Scientist: The target is a bacterial PPC domain-containing protein, with this sequence: MTKLTCSEFKTGRCFVGRLPHGKDLITFIEDFCKKASIQMATFSVIGAVSSVTMGAYDQKQQVYVTFTEEAQLEIATCIGNVSLMDGNPVVHAHIVLGDKQGKVTGGHLFSETILFAGEIELQELTGKPLERAYDDTTGLMLWRYRNEP

The starting design is a 64-residue minibinder: GKTEPEIEGERMIARLRFEINWAPPGSPRHKRLKRLLARLEALLAAGDDEGLVIAVAESREALQ

Structure prediction before any mutation:
């Protein structure tokens, strides 16, 4: 049988809120989670940004290719999770943005993405938190399961 | 209020911290980004706006 590599969690606290104007989207969520003692979560964001930094992973070179764009863009969707890296909450998120003509762009979300306005739904997950660690095969910071070496 | 170099410096510091978190530990890139971060933090603490403009530009080039 094919087995999914996963850990079971239960739902914890749910937060519905307004993100602050002018703040970095990623660092605000990470700081909120640290202050609220949230180690594991899923979240979604809608709203608008005044700038975005995003990119895509070059699988051969094992690096992100990124860009920063200062523009008025709608957050059509931003989906992410929070887990631990070296014991601190870190955000992994992807974003889809629309311009005034409805043209969309999207990718892996990076810091240096500045909120104009945002609404977040964040669902805390309770259980043994997942830790991200460097994976030699992909070059990515992946969740470590069981007693991996 | 904060000057434009201070705002851009803070934004670049946040960007570098993110890049460091997701860089291979101990790699040349990881080490280079940590040096850039330390320099920006020192310049911001010193209020050295001219230094910040230069260091932000160097950091942006390193991230290309």
């Amino acid at each position: 049988m094919t087995k999914l590599t996963c850990s079971e969690f239960k739902t914890g606290r749910c937060f519905v809120g307004r993100l602050p104007h002018g703040k970095d989207l990623i660092t605000f969520i990470e700081d909120f989670c640290k202050k609220a003692s949230i180690q594991m979560a899923t979240f979604s964001v809608i709203g608008a940004v005044s700038s975005v930094t995003m990119g895509a992973y070059d699988q051969k070179q094992q690096v992100y290719v990124t860009f920063t764009e200062e523009a008025q863009l709608e957050i059509a969707t931003c989906i992410g999770n929070v887990s631990l890296m070296d014991g601190n909450p870190v955000v992994h998120a992807h974003i889809v943005l629309g311009d005034k003509q409805g043209k969309v762009t999207g990718g892996h979300l990076f810091s240096e993405t500045i909120l104009f306005a945002g609404e977040i739904e964040l669902q805390e997950l309770t259980g043994k938190p997942l830790e991200r660690a460097y994976d030699d095969t992909t070059g990515l910071m992946l969740w470590r399961y069981r007693n991996e070496p | 209020g904060k000057t434009e170099p201070e705002i851009e410096g803070e934004r670049m510091i946040a960007r570098l911290r993110f890049e460091i978190n997701w860089a291979p530990p101990g790699s040349p890139r990881h080490k280079r980004l940590k040096r850039l971060l330390a320099r920006l933090e020192a310049l911001l603490a010193a209020g050295d706006d001219e230094g910040l403009v230069i260091a932000v530009a160097e950091s942006r080039e390193a991230l290309q």

How does it sit on the target?

Colleague: Every structure and binding effect described here is computed, not measured. The binder docks mainly through its first helix. Its F18 rests against the target's I26, F110 and S111, and its W22 against the target's M85, H92, R132 and M141. The following loop meets the target's Y134. Binder residues R15 and R60 both form salt bridges with the target's E112, while binder E8 lies near the like charges of the target's E70 and E112.

Scientist: Take R to P at position 60, the third-helix arginine paired with the target's E112. Quick sanity check on the prediction: gain, loss, or wash?

Colleague: A predicted loss, with no reliable docking arrangement. Proline cannot form that salt bridge and tends to disrupt helices, so either effect could be responsible. The starting design remains the working design.

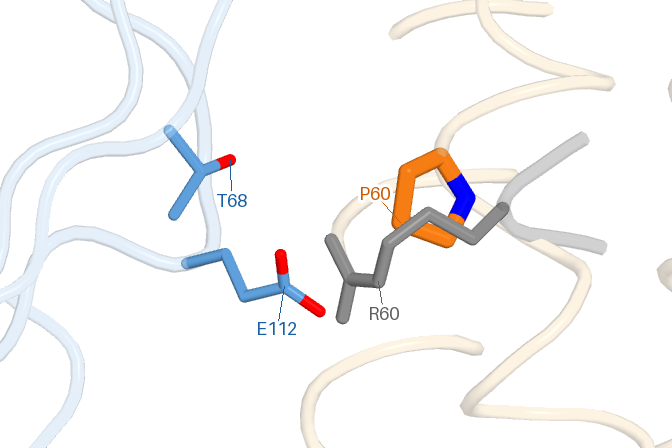
R to P at binder position 60 near target T68 and E112, with the old side chain gray, the new one orange and target residues blue. Here and below, any dashes link polar atoms that lie close in one sampled model; only those that persist from model to model count as bonds in the text.

Scientist: What about P to K at position 24, where the loop proline leans on the target's Y134? Is that a predicted improvement or a regression?

Colleague: A large predicted improvement, and this becomes the working design. Lysine also rests on Y134, while binder A14 loses its backbone hydrogen bond to the target's S111. The contacts don't explain such a gain, though a flexible, positively charged chain may suit the aromatic ring, or the loop may settle better without proline.

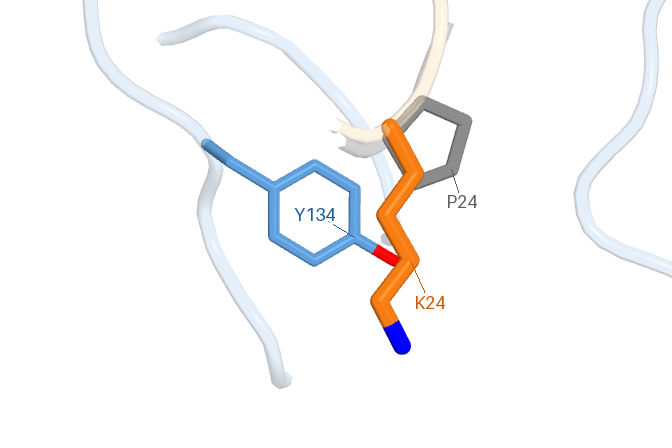
P to K at binder position 24, beside target Y134.

Scientist: Binder R15 lies against the target's E112 and pairs with its charge. Would the model have it bind better or worse after R to Q at position 15?

Colleague: Much worse, apparently, with no dependable pose. Glutamine can make hydrogen bonds but is shorter and neutral, so the missing salt bridge is a likely cause.

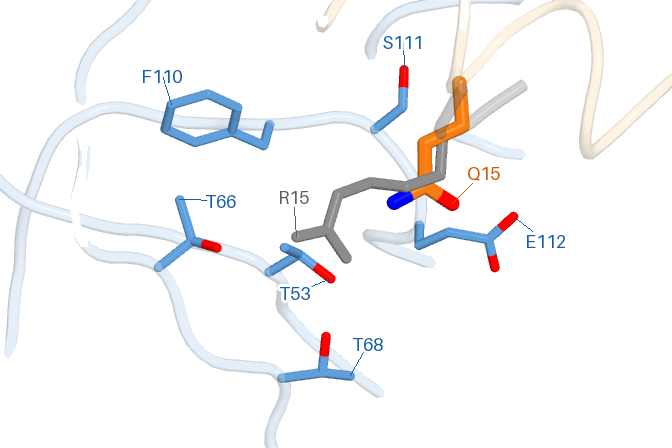
R to Q at binder position 15, with target T53, T66, T68 and E112.

Scientist: Another mutant combines R to Y at position 15, E to L at position 19 and W to I at position 22. On the target, R15 pairs with E112, E19 touches F110, and W22 nestles among M85, V90, H92, R132 and M141. Describe the predicted consequence or two.

Colleague: Steep decline. No convincing complex emerges. Removing the arginine's charge and the broad tryptophan ring could both hurt, but the three replacements can't be judged separately.

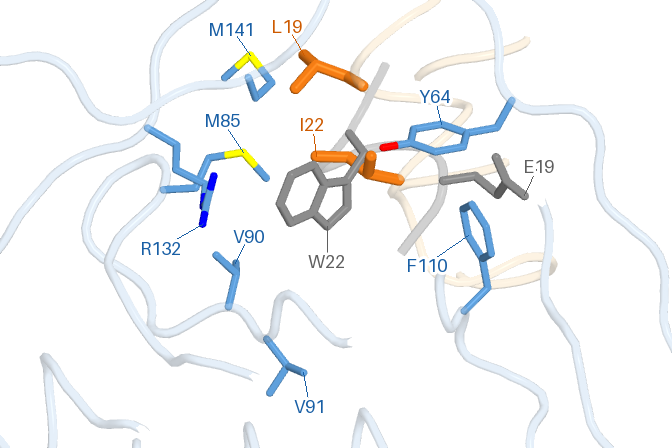
W to I at binder position 22 and E to L at position 19, with target M85, V90, F110, R132 and M141.

Scientist: Binder N21 only grazes the target's M85, V90 and M141. Assume N to A at position 21. Is binding predicted to drop?

Colleague: No, it's predicted to stay about level, and the working design keeps asparagine. Alanine still brushes M85 and M141, which suggests the amide adds little.

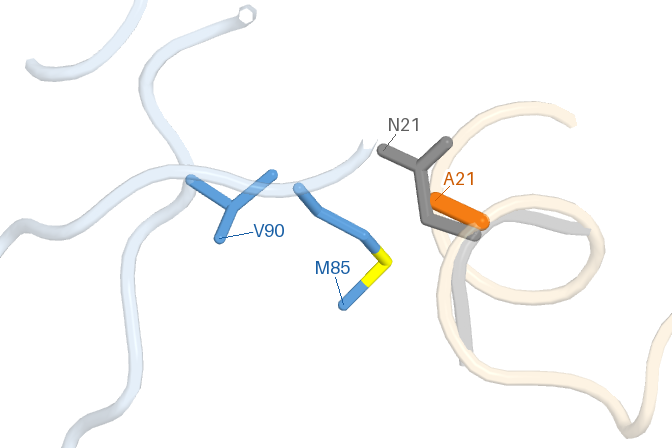
N to A at binder position 21, near target M85 and V90.

Scientist: Consider F to H at position 18, K to P at position 24 and K to Q at position 34. F18 sits against the target's I26, F110 and S111, K24 against its Y134, and K34 has no lasting contact. Any predicted binding benefit?

Colleague: None. The combination is a heavy predicted liability. Histidine keeps those neighbors and hydrogen-bonds to the target's L109 backbone, proline still meets Y134, and glutamine stays clear. Binder R15 gains contacts with the target's T53 and T68, while W22 trades the target's M85 for Y64. Undoing the favorable lysine at 24 plausibly explains much of this, so histidine can't be blamed alone.

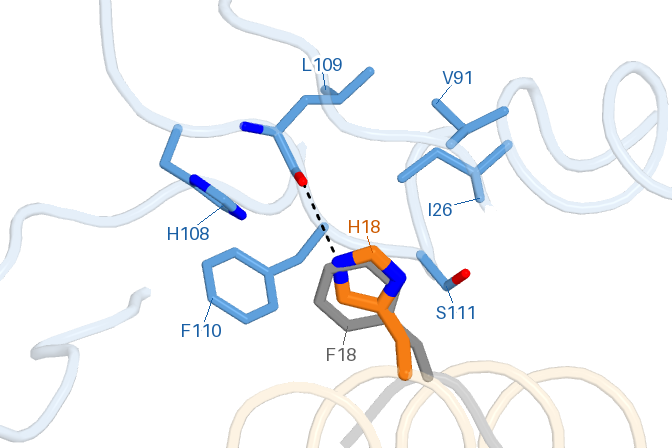
F to H at binder position 18, with target I26, L109, F110 and S111.

Scientist: Now F to L at position 18, K to Y at position 24 and P to R at position 25. That changes the ring against the target's I26, F110 and S111, and both loop residues on its Y134. Is the forecast a gain, a loss, or a wash?

Colleague: A large predicted loss, without a trustworthy pose. Leucine may cover the patch less well than an aromatic ring, or the altered loop may fit poorly. This mutant can't distinguish those explanations.

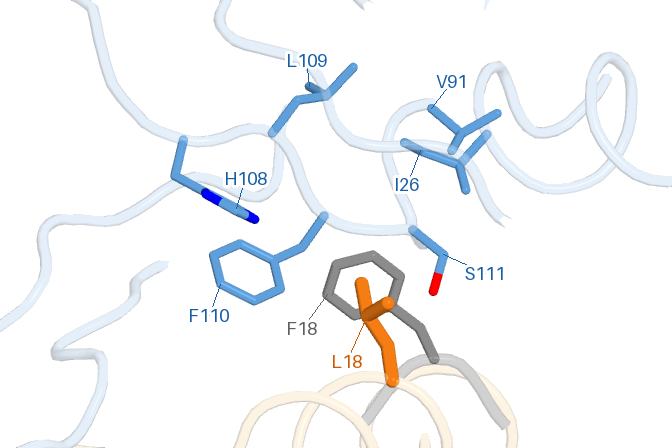
F to L at binder position 18, with target I26, F110 and S111.

Scientist: With R to L at position 60, the partner of the target's E112 becomes hydrophobic. Does the model see an improvement or a regression from the working design?

Colleague: A severe regression, with no well-defined docking. Leucine is comfortable in helices, so this points to the lost charge pairing more directly than proline does.

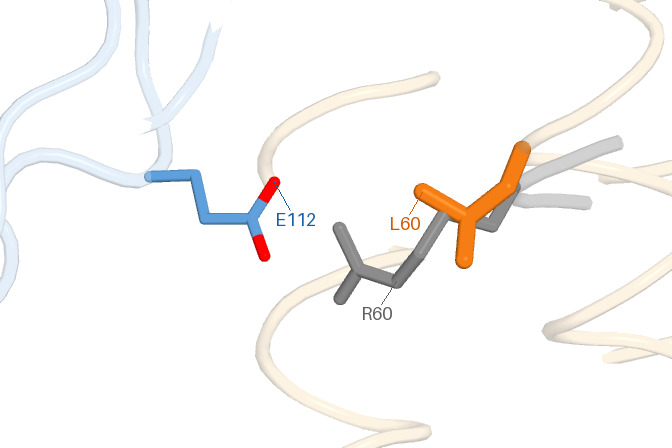
R to L at binder position 60, near target E112.

Scientist: R to K at position 15 keeps a positive charge where arginine meets the target's E112. Is binding expected to be better or worse?

Colleague: Far worse in the prediction, and the binder finds no reliable placement. Since glutamine and lysine both fall short, the site probably needs arginine's reach and its flat, hydrogen-bonding guanidinium group as well as its charge.

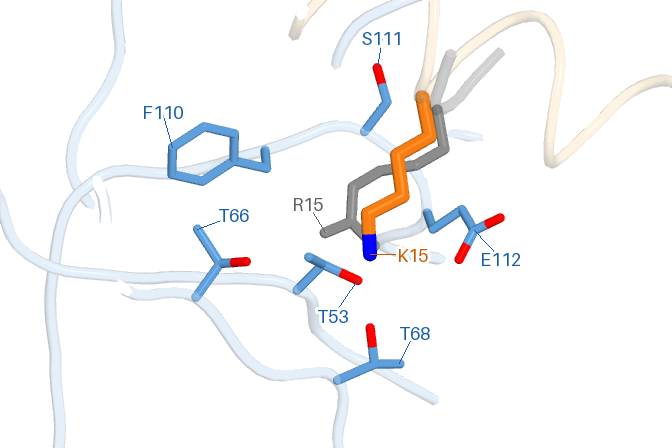
R to K at binder position 15, with target T53, T66, T68 and E112.

Scientist: Take N to L at position 21, where asparagine skims the target's M85, V90 and M141. What is the predicted consequence?

Colleague: Decline. Leucine does settle against M85 and V90, and binder R15 gains contact with the target's T53 and a hydrogen bond to its T68. Those additions don't explain the result. Perhaps the extra hydrophobic bulk disturbs the helix's seating.

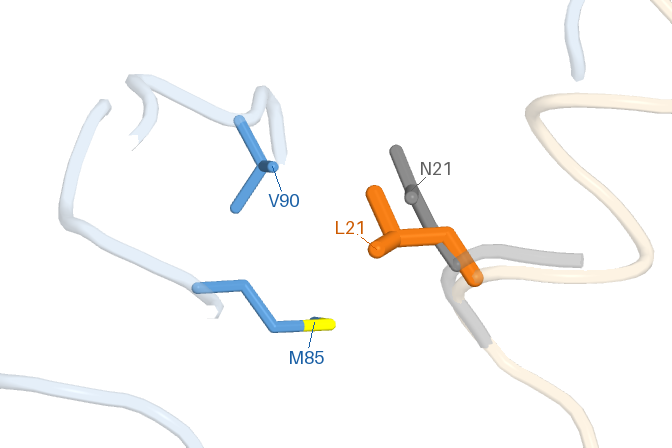
N to L at binder position 21, beside target M85 and V90.

Scientist: Suppose K to Y at position 24 is made alone, replacing the lysine on the target's Y134. Is binding predicted to fall?

Colleague: Yes, it's predicted to fall sharply, leaving no credible pose. A bulky neutral ring seems a poor substitute for flexible lysine here. This replacement could by itself account for the earlier triple mutant that contained it.

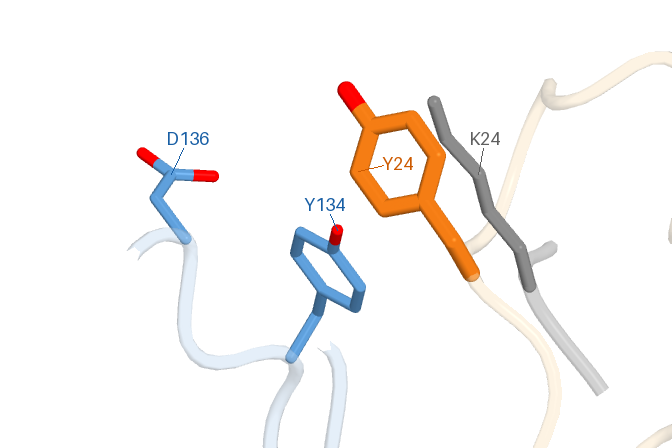
K to Y at binder position 24, with target Y134 and D136.

Scientist: Binder E8 holds no steady contact in the working design. Does the model find any benefit from E to R at position 8?

Colleague: Yes, a clear predicted benefit, and it is carried forward. Arginine forms a salt bridge with the target's E70. Reversing the charge probably turns an unfavorable approach to this acidic patch into an attraction.

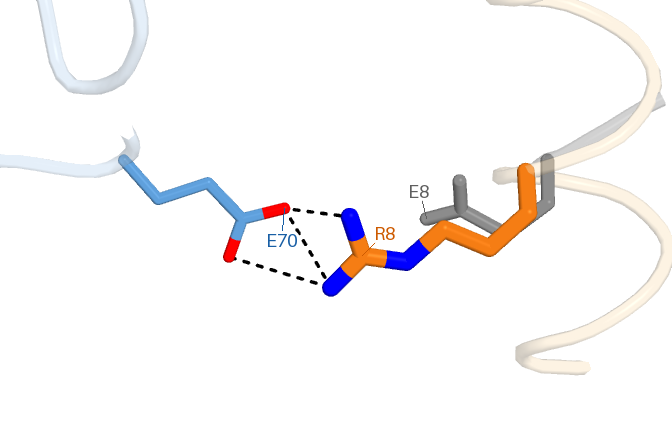
E to R at binder position 8, beside target E70.

Scientist: And N to F at position 21, in place of the asparagine's glancing contact with the target's M85, V90 and M141? Predicted gain, loss, or wash?

Colleague: A large predicted loss. Phenylalanine presses on M85 and V90, and binder W22 loses both. Binder R15 again picks up the target's T53 and T68. With alanine tolerated, leucine worse and phenylalanine much worse, the likely lesson is that bulk here crowds the tryptophan's site.

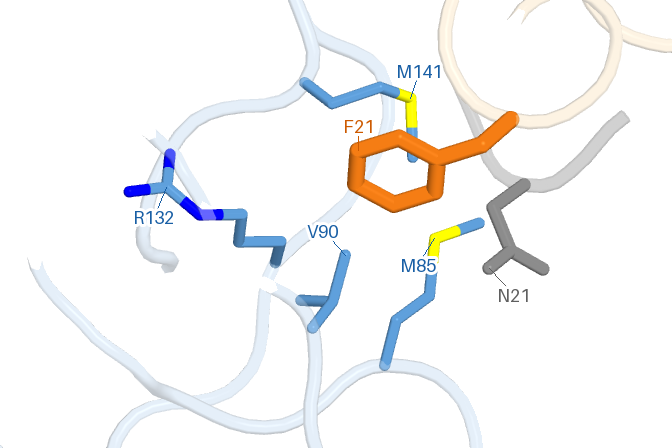
N to F at binder position 21, with target M85, V90, R132 and M141.

Scientist: Try R to Y at position 8, F to Y at position 18 and H to Q at position 30. R8 pairs with the target's E70, F18 lies on its I26, F110 and S111, and H30 makes no regular contact. Improvement or regression, as modelled?

Colleague: A modelled improvement, and all three enter the working design. Y8 lies against E70 and hydrogen-bonds to it, while binder R11 takes up a salt bridge with E70. Y18 keeps the ring's contacts and adds hydrogen bonds to the target's H108 and L109 backbone. Q30 stays off the interface. Adding a hydroxyl while preserving aromatic packing is a plausible gain, but no replacement can take individual credit.

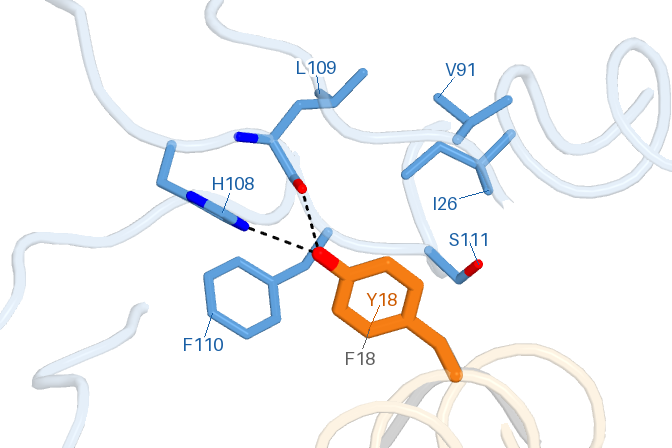
F to Y at binder position 18, with target I26, H108, L109, F110 and S111.

Scientist: Binder M12 just brushes the target's E112. Should binding be better or worse after M to S at position 12?

Colleague: Worse, according to the prediction. Serine has no stable contact, and binder R15 and R60 both lose their salt bridges to E112. R15 shifts onto the target's F110, and binder R11 comes against E112. Methionine may help position the arginines despite touching so little itself.

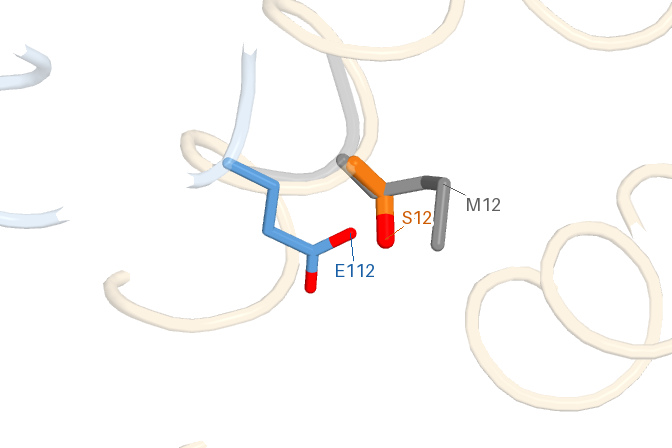
M to S at binder position 12, near target E112.

Scientist: Now E to Y at position 19, R to Q at position 60 and L to M at position 63. On the target, E19 touches F110, R60 pairs with E112, and L63 grazes T66. Sum up the predicted consequence.

Colleague: Sharp decline. Y19 lies against the target's Y64, T66 and F110 and hydrogen-bonds to the Y64 backbone, while M63 makes backbone hydrogen bonds with T66. But Q60 lets go of E112, binder Y18 swaps its backbone partner from the target's L109 to V91, and W22 loses the target's V90. The missing salt bridge is a reasonable suspect given the other results at 60, though it isn't isolated here.

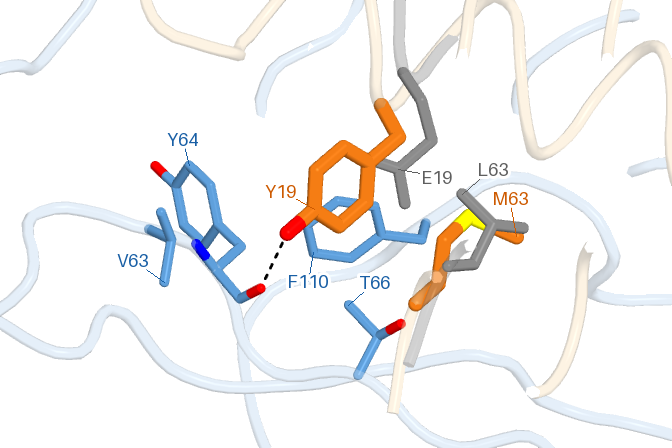
E to Y at binder position 19 and L to M at position 63, with target Y64, T66 and F110.

Scientist: Assume Y to N at position 8, K to R at position 24 and R to H at position 60, whose current target partners are E70, Y134 and E112 respectively. Is binding predicted to drop?

Colleague: Yes, it's predicted to drop. N8 no longer holds E70, R24 still rests on Y134, and H60 offers E112 a hydrogen bond in place of the salt bridge. Weaker engagement of the glutamates may be the cause, but the replacements' shares are unknown.

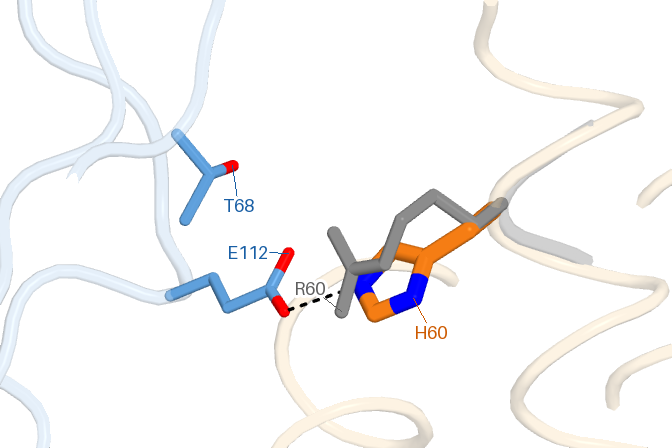
R to H at binder position 60, with target T68 and E112.

Scientist: Which design comes out best overall?

Colleague: The working design, which is predicted to bind far better than the start. It carries E to Y at position 8, F to Y at position 18, P to K at position 24 and H to Q at position 30.

Its sequence is: GKTEPEIYGERMIARLRYEINWAKPGSPRQKRLKRLLARLEALLAAGDDEGLVIAVAESREALQ

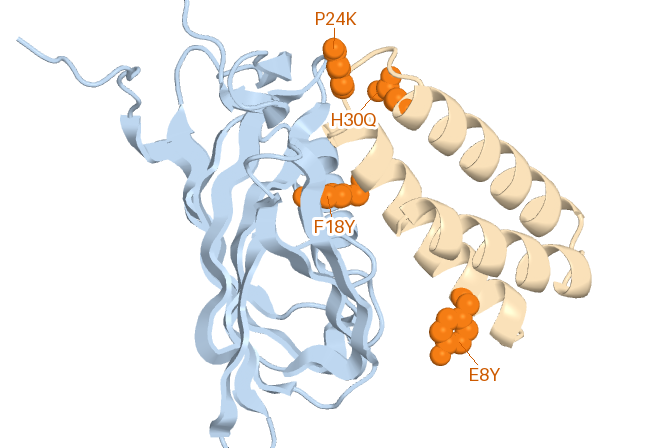
The whole final complex, with the target pale blue, the binder pale orange and side chains that differ from the start as orange spheres.

Scientist: So what does this target want from a binder?

Colleague: The predictions favor arginines at binder positions 15 and 60 for the target's E112, with methionine kept nearby at 12. For the target's E70, they favor arginine at 8, or tyrosine there with R11 supplying the salt bridge.

They also favor an aromatic ring at 18 against the target's I26 and F110. The best design uses tyrosine, whose hydroxyl can reach the target's H108 and L109 backbone, though that replacement is never tested alone. W22 covers the patch around the target's M85, V90 and M141, and lysine at 24 is preferred to proline or tyrosine against its Y134.

The predictions argue against glutamate at 8, bulky hydrophobic residues at 21, and giving up the arginines at 15 or 60, even for lysine at 15. New contacts seem to count for little when they come at the expense of these anchors.